# Editing a minibinder for proteasome assembly chaperone 3

The target is proteasome assembly chaperone 3 from Scleractinia, the stony corals, possibly a single domain of it: MAGQTVKTRQTAAIIEGTHTEVFCSAYQDRIFLIVSQFEKIGTLVSVNRMSPTESSSKREAQTFNTRILMGSDKEIWHVYAKQIGALINKHASKPVLLGIALKKHSPQILQQILKLLETNRVW

The starting binder has 64 residues: ISREEFLARKRRASHVLETGKVLSDDEFEEFKEDFRTVLEAQGVFLTDAQHEDIPQIIRLVNRN

The predicted pose of the binder on its target:
Amino acid sequence: MAGQTVKTRQTAAIIEGTHTEVFCSAYQDRIFLIVSQFEKIGTLVSVNRMSPTESSSKREAQTFNTRILMGSDKEIWHVYAKQIGALINKHASKPVLLGIALKKHSPQILQQILKLLETNRVW
Amino acid sequence: ISREEFLARKRRASHVLETGKVLSDDEFEEFKEDFRTVLEAQGVFLTDAQHEDIPQIIRLVNRN
Repeated sequence: MAGQTVKTRQTAAIIEGTHTEVFCSAYQDRIFLIVSQFEKIGTLVSVNRMSPTESSSKREAQTFNTRILMGSDKEIWHVYAKQIGALINKHASKPVLLGIALKKHSPQILQQILKLLETNRVW
Repeated sequence: ISREEFLARKRRASHVLETGKVLSDDEFEEFKEDFRTVLEAQGVFLTDAQHEDIPQIIRLVNRN
């Protein structure tokens, strides 16, 4: 559809004493999202919802395929990316391109990030 | 693109993201080429508008 404007939002919060910036752009075909605590992107992750078809058994259709495209190949970033993907896909069925740079990670930090994203969603 | 070239471009682009290096105009052009090449080799195809926007946003974040 010609002429559609890309919705963009930038916000910040203090999460466990650390300044955290969030940038989000909602394109027609994908969401670009940055969550950063130290002036860089860190790691770029591709997040796609796995097909709901039954190629995977059971409830694996509810999971996300994540791939680290660039940056540090750490398993924790897959965990964060899948949770963020789940949040976004509650409201929009779009692939996500995620930049994530955190000084620290914990379940509590993840929950605060998810709340910040939902409060400031553009999807 | 060869496996060796892919890995070299991926490593170079990853260094930019991991360090937050402030890029000169020449380094930014190189990053844009690396970024596009690495994404496409991994099956991620952005629109032309996204390839204009997203590297610029990354560069801007690196300056903060």

The site spans several strands and their neighbouring loops. The binder's first two helices meet target M70 and the residues around it, while helix 3 lies across target F23, Y27, F32 and I41. Residues belong to the binder unless marked as the target's.

All structures and outcomes here are computed, with nothing measured in the lab. Each round edits the best design so far, called the parent, and is compared with it.

## Helices 1 and 2 and their surroundings

Round 1: does A13M help or hurt?

Prediction: It hurts. In helix 1, alanine already rests against target M70, and the longer methionine finds no additional partner. Elsewhere, N64 reaches target E39 while L46 leaves target L97. These contacts don't clearly explain the decline, and the parent stays.

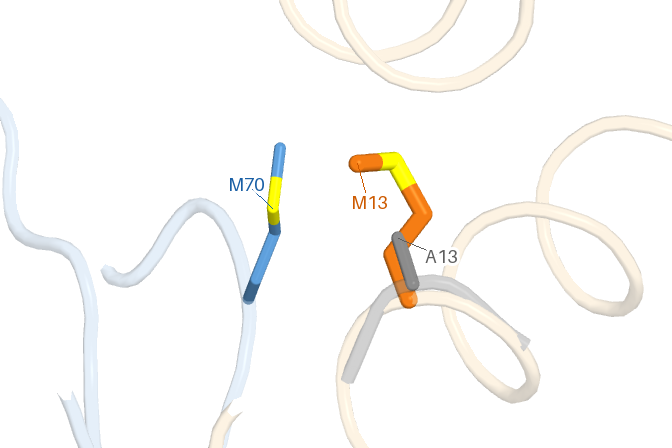
A13M beside target M70, with the old side chain gray, the new one orange and target residues blue. The close-ups each come from a single predicted structure, whose polar contacts are dashed; the text follows the consensus of the predictions, so the two can differ.

Round 2: is binding gained or reduced with L17W, E18F, F35W and Q50Y?

Prediction: Greatly reduced. W17 adds contact with target L44, but the backbone-to-backbone hydrogen bond with target G42 is gone. F18 gives up hydrogen bonds to target K40 and S72, Y50 loses one to target D29, and W35 keeps its old partners. Bulky rings may crowd out well-placed polar contacts. None is kept.

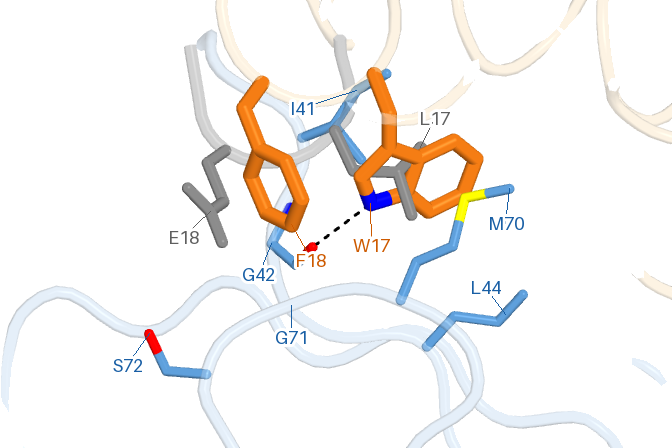
L17W and E18F with target I41, G42, L44, M70, G71 and S72.

Round 3: are F35W, L39W, V61Q and N62Q bad news for binding?

Prediction: Yes, binding suffers badly. In helix 2, W35 still meets target L44 and M70, and W39 extends from target L69 to L97. In helix 3, Q61 hydrogen-bonds to target E21 and Q62 leans on target K40. The added contacts don't account for the loss, and the set is dropped.

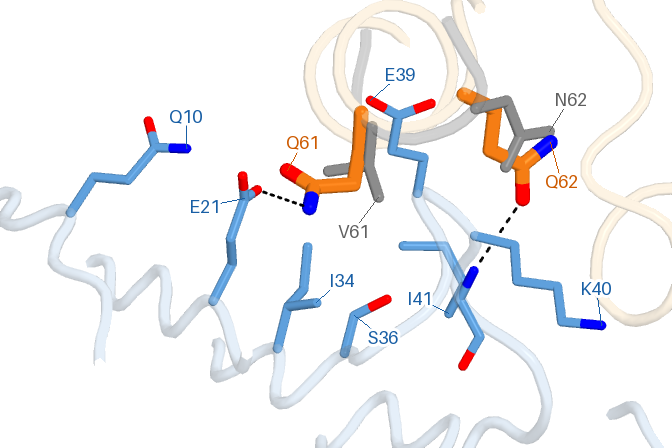
V61Q and N62Q near target E21, E39, K40 and I41.

Round 4: does the E30Q variant gain or lose affinity?

Prediction: Neither; affinity is about unchanged. This helix 2 position makes no lasting contact with the target as either residue, which is probably why removing its charge matters little. The parent keeps E30.

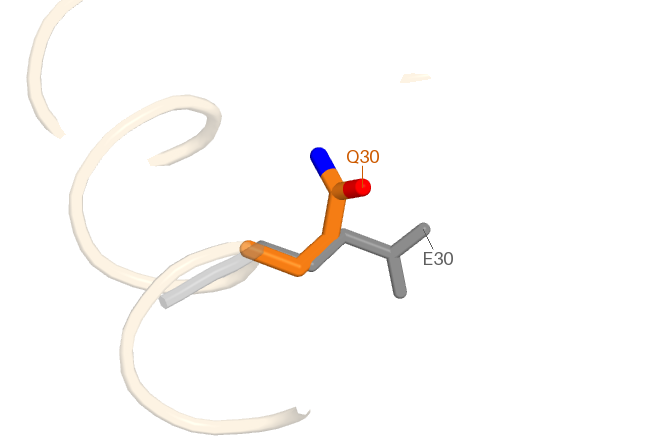
E30Q, with no target residue close enough to draw.

Round 5: do E18N, T19D, L46Y and T47K raise binding?

Prediction: They don't; they lower it sharply. In the parent, E18 hydrogen-bonds to target K40 and S72, and L46, in the loop before helix 3, lies against target R30 and L97. Both threonines only graze the target. The variant has no reliable modelled placement, so its contacts can't be read, and it is discarded.

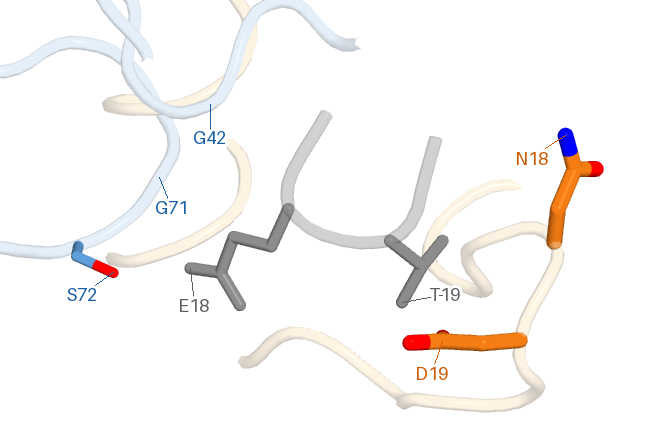
E18N and T19D laid onto the parent's pose, near target G42, G71 and S72.

Round 6: do S14Y, F35V, V38L and D53Q help or hurt?

Prediction: They hurt a great deal. Y14, V35 and L38 all touch target M70, but the smaller V35 no longer reaches target L44. Q53 trades a hydrogen bond to target Y27 for contact with target F32. The binder shifts, breaking backbone bonds to target K40 and G42, perhaps because the fit around target M70 is reshaped. The parent stands.

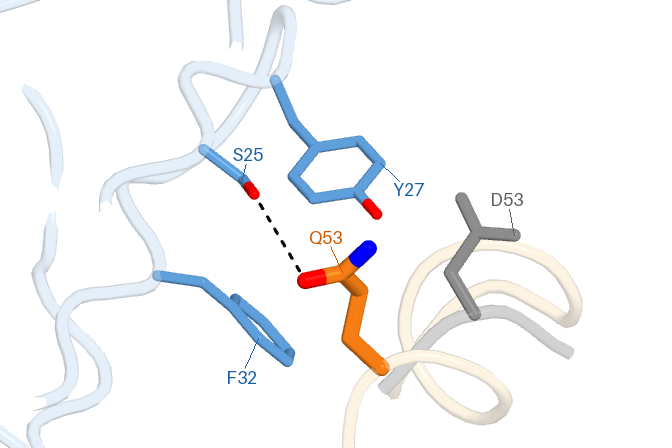
D53Q with target S25, Y27 and F32.

## Helix 3 and the loop leading into it

Round 7: is binding gained or reduced with E18T, Q42L, Q50D and I57W?

Prediction: Reduced. T18 and L42 lose hydrogen bonds to the backbone of target S72 and L69, respectively. D50 puts a negative charge near target D29 and loses contact with target R30, plausibly a poor trade. W57 meets the same target rings as isoleucine, F23 and F32. Nothing carries forward.

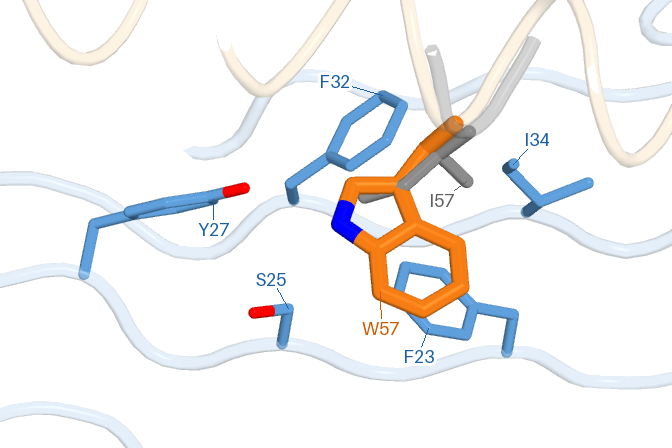
I57W among target F23, S25, Y27, F32 and I34.

Round 8: are I1P, V44F, Q50E and D53H bad news for binding?

Prediction: No, good news: binding rises. In the loop, V44 touched only target L69, whereas F44 also reaches target R30, S46 and L97. E50 is near target D29, as D50 was, but this longer side chain forms a salt bridge with target R30. H53 gives up the hydrogen bond to target Y27, and P1 stays off the interface.

The broader packing and the salt bridge are plausible causes, though neither is tested alone. All four edits enter the new parent.

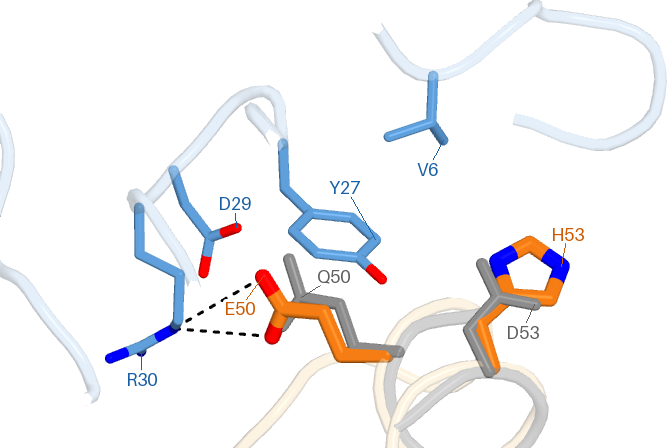
Q50E and D53H with target V6, Y27, D29 and R30.

Round 9: does the variant with Q42K, L46M, A49S and V61Y gain or lose affinity?

Prediction: Neither; it holds about level. Y61 spreads onto target E21, F23 and I34. However, K42 brings a positive charge near target R67 and loses the hydrogen bond to target L69, and M46 only brushes target R30. S49 has no steady partner. Gains and losses may cancel, and the parent is retained.

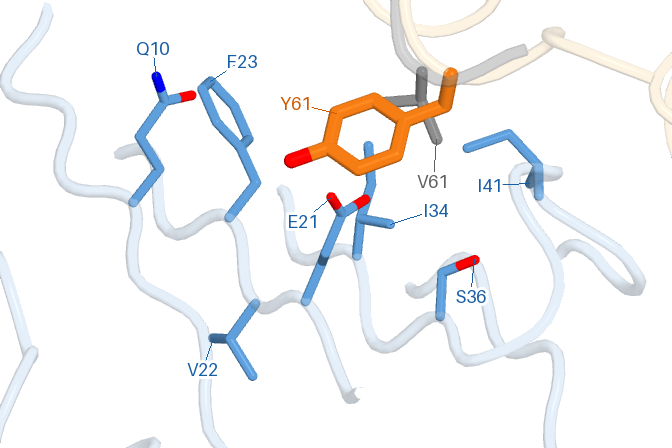
V61Y with target E21, F23, I34 and I41.

Round 10: do A13F, V38A, I54V and N64D raise binding?

Prediction: They don't; it falls steeply. F13 settles against target L44 and M70, while A38 nearly loses touch with that methionine. V54 still meets target Y27 and F32, with less bulk. D64 drops a hydrogen bond to target F38, and R63 loses one to target E39. Thinner hydrophobic packing may contribute. The set is left behind.

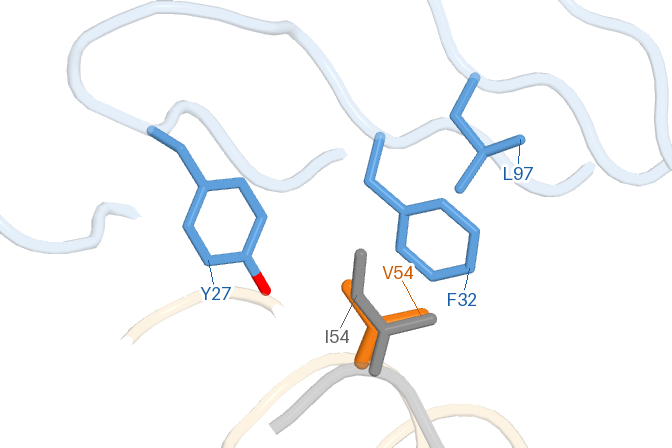
I54V with target Y27, F32 and L97.

## Along the target's backbone and loops

Round 11: does L17Y help or hurt?

Prediction: It hurts badly. In helix 1, leucine sits against target I41 and M70, its backbone bonded to target G42. Tyrosine reaches further and hydrogen-bonds to target T43 and L44, but the original bond disappears, as do those from S14 and E18 to target G71 and S72. As with tryptophan earlier, a large ring seems to unsettle the helix. L17 stays.

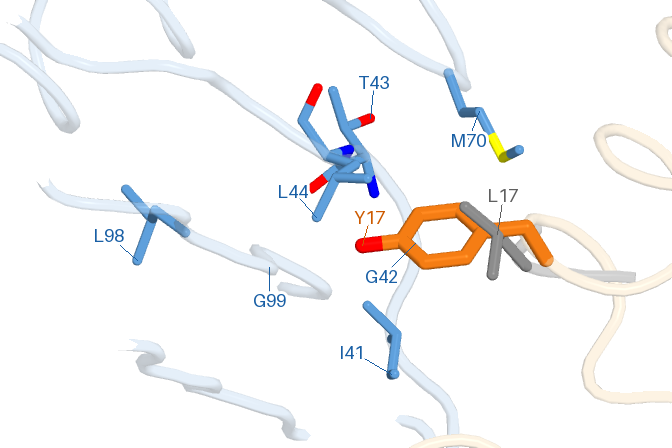
L17Y with target I41, G42, T43, L44 and M70.

Round 12: is binding gained or reduced with E18T, H53V, I57M and N64V?

Prediction: Reduced. T18 still touches target G71 but lacks glutamate's hydrogen bonds to target K40 and S72. V53 and M57 change little. At the binder's tail, V64 and R63 lose their bonds to target F38 and E39. The missing polar contacts are a plausible cause, and the parent stands.

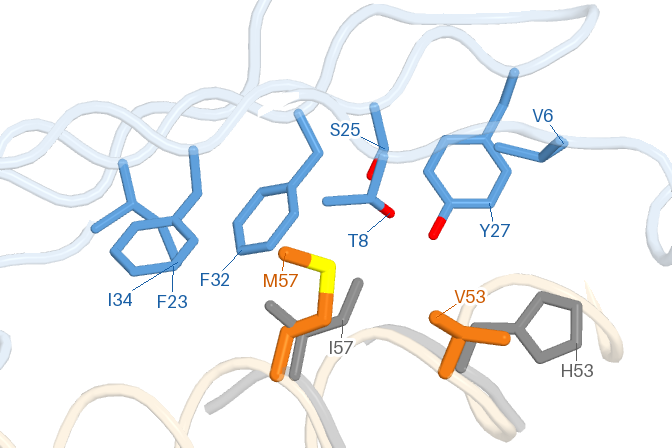
I57M and H53V with target F23, Y27, F32 and I34.

Round 13: is H15Y bad news for binding?

Prediction: No, it's neutral news. Neither ring at this helix 1 position has a steady partner on the target. Nearby L17 gains a backbone bond to target I41, with no evident benefit, and the edit isn't adopted.

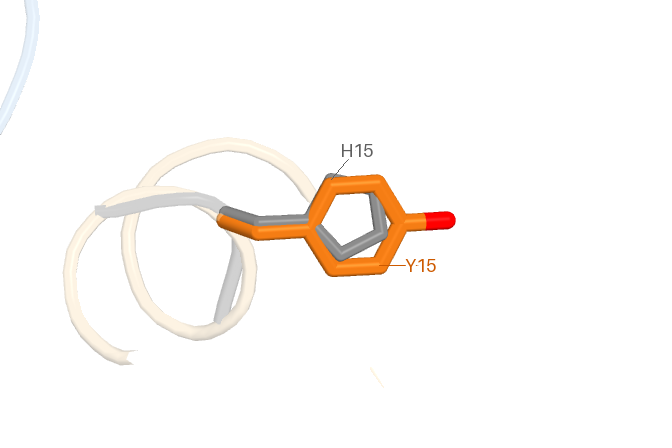
H15Y, with no target residue within drawing range.

## Around target L69 and M70

Round 14: does the Q42H variant gain or lose affinity?

Prediction: It loses affinity. At the end of helix 2, glutamine hydrogen-bonds to the backbone of target L69. The stiffer histidine touches target R67 and L69 without making that bond, and L39 leaves target M70. The lost bond may matter, although K42 also lacked it in a level round, where other edits could have compensated. Q42 stays.

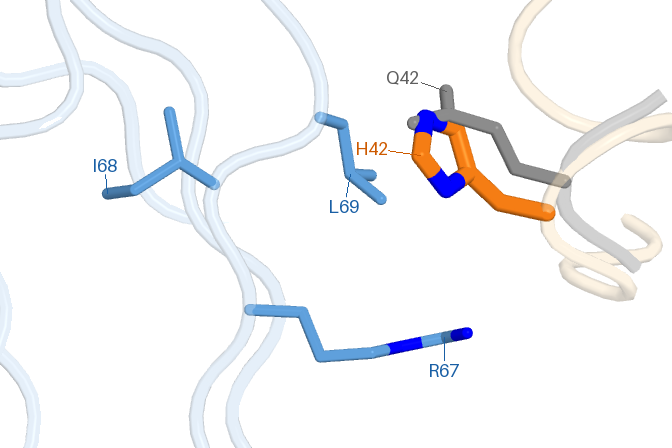
Q42H with target R67, I68 and L69.

Round 15: does V38L raise binding?

Prediction: It doesn't; it lowers it sharply. Both side chains rest on target M70, but with leucine, L39 loses that contact and F45 loses a backbone bond to target R30. The extra bulk may nudge helix 2 and the following loop out of place. V38 is kept.

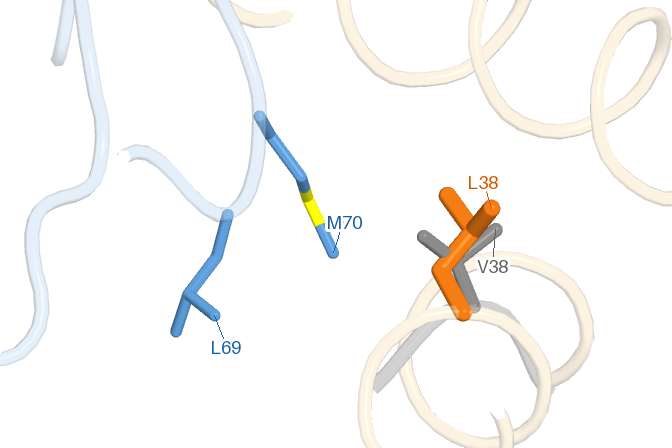
V38L with target L69 and M70.

Round 16: does K10R help or hurt?

Prediction: Neither. From helix 1, lysine only skims target I68 and L69, while arginine hydrogen-bonds to their backbone. Such bonds may add little when they replace bonds to water. The parent keeps K10.

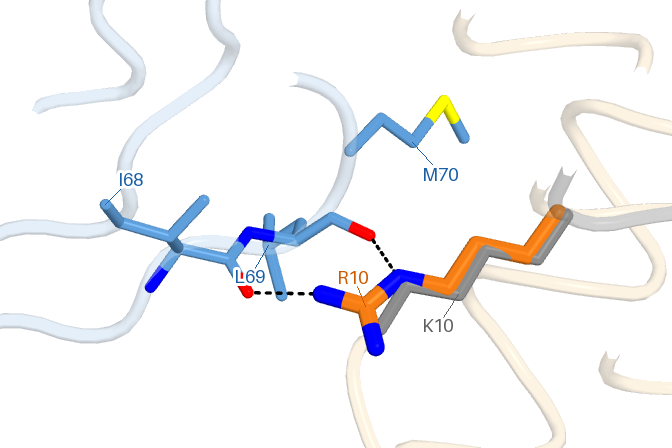
K10R with target I68, L69 and M70.

## The flanks of the site

Round 17: is binding gained or reduced with L46N?

Prediction: Heavily reduced. This loop leucine lies against target R30, whose long side chain offers a partly nonpolar surface. The polar asparagine hardly touches it, and the distant R63 and N64 lose their bonds to target E39 and F38. A hydrophobic residue here may help seat the binder, consistent with methionine being tolerated in round 9. L46 stays.

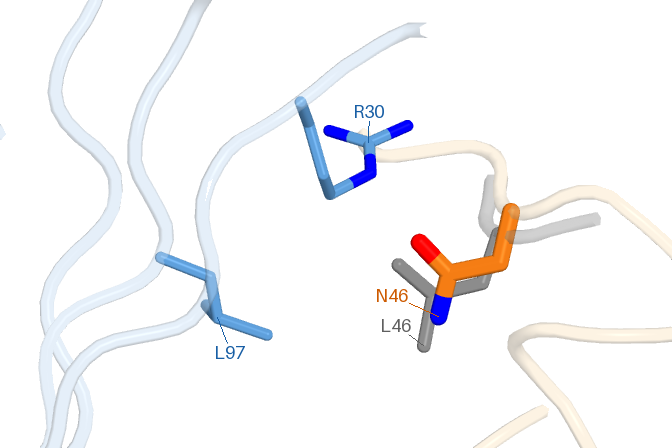
L46N with target R30 and L97.

Round 18: is N62I bad news for binding?

Prediction: No, good news: binding improves. Near the end of helix 3, isoleucine only grazes target E39 and I41, much as asparagine did. Around it, I58 gains target F32, V61 gains target F23, and L17 bonds to the backbone of target I41, while I57 leaves target F23 and contacts with target K40 are lost.

The benefit may be indirect, since isoleucine suits a helix better than asparagine and could help it settle. N62I is carried forward.

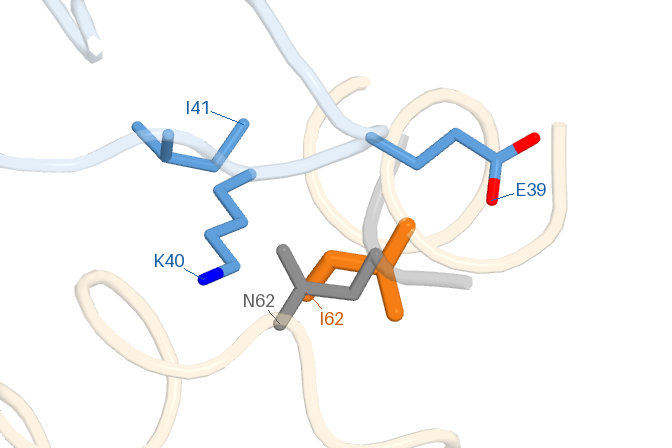
N62I with target E39, K40 and I41.

## What this target wants

The best design carries I1P, V44F, Q50E, D53H and N62I. It has a confidently modelled interface and is predicted to bind far better than the start.

Its sequence is: PSREEFLARKRRASHVLETGKVLSDDEFEEFKEDFRTVLEAQGFFLTDAEHEHIPQIIRLVIRN

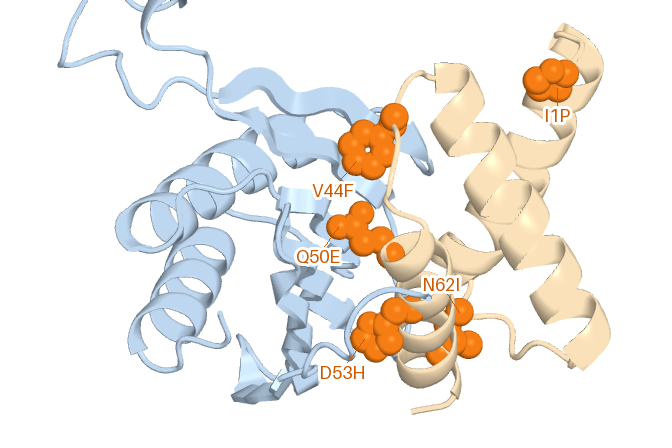
The whole final complex, with the target pale blue, the binder pale orange and side chains that differ from the start as orange spheres.

Around target M70, the predictions favor a close hydrophobic fit from L17, F35, V38 and L39. Avoid extra bulk at 13, 17 and 38, where single edits all lower predicted binding. They also favor keeping S14, E18 and Q42, whose polar side chains bond to the backbone of target G71, S72 and L69, though only position 42 is tested alone.

Near target R30, the predictions favor a hydrophobic residue at 46 over asparagine. They also favor the combination that includes an aromatic F44 against target L69 and L97 and an E50 long enough for a salt bridge. Along helix 3, I54, I57, I58 and V61 cover target F23, Y27, F32 and I41 with nonpolar side chains, and isoleucine is preferred to asparagine at 62.

The edits at 10, 15 and 30 make little predicted difference. Throughout, the predictions favor side chains that fit without disturbing their neighbours, and an added contact is no guarantee of a better design.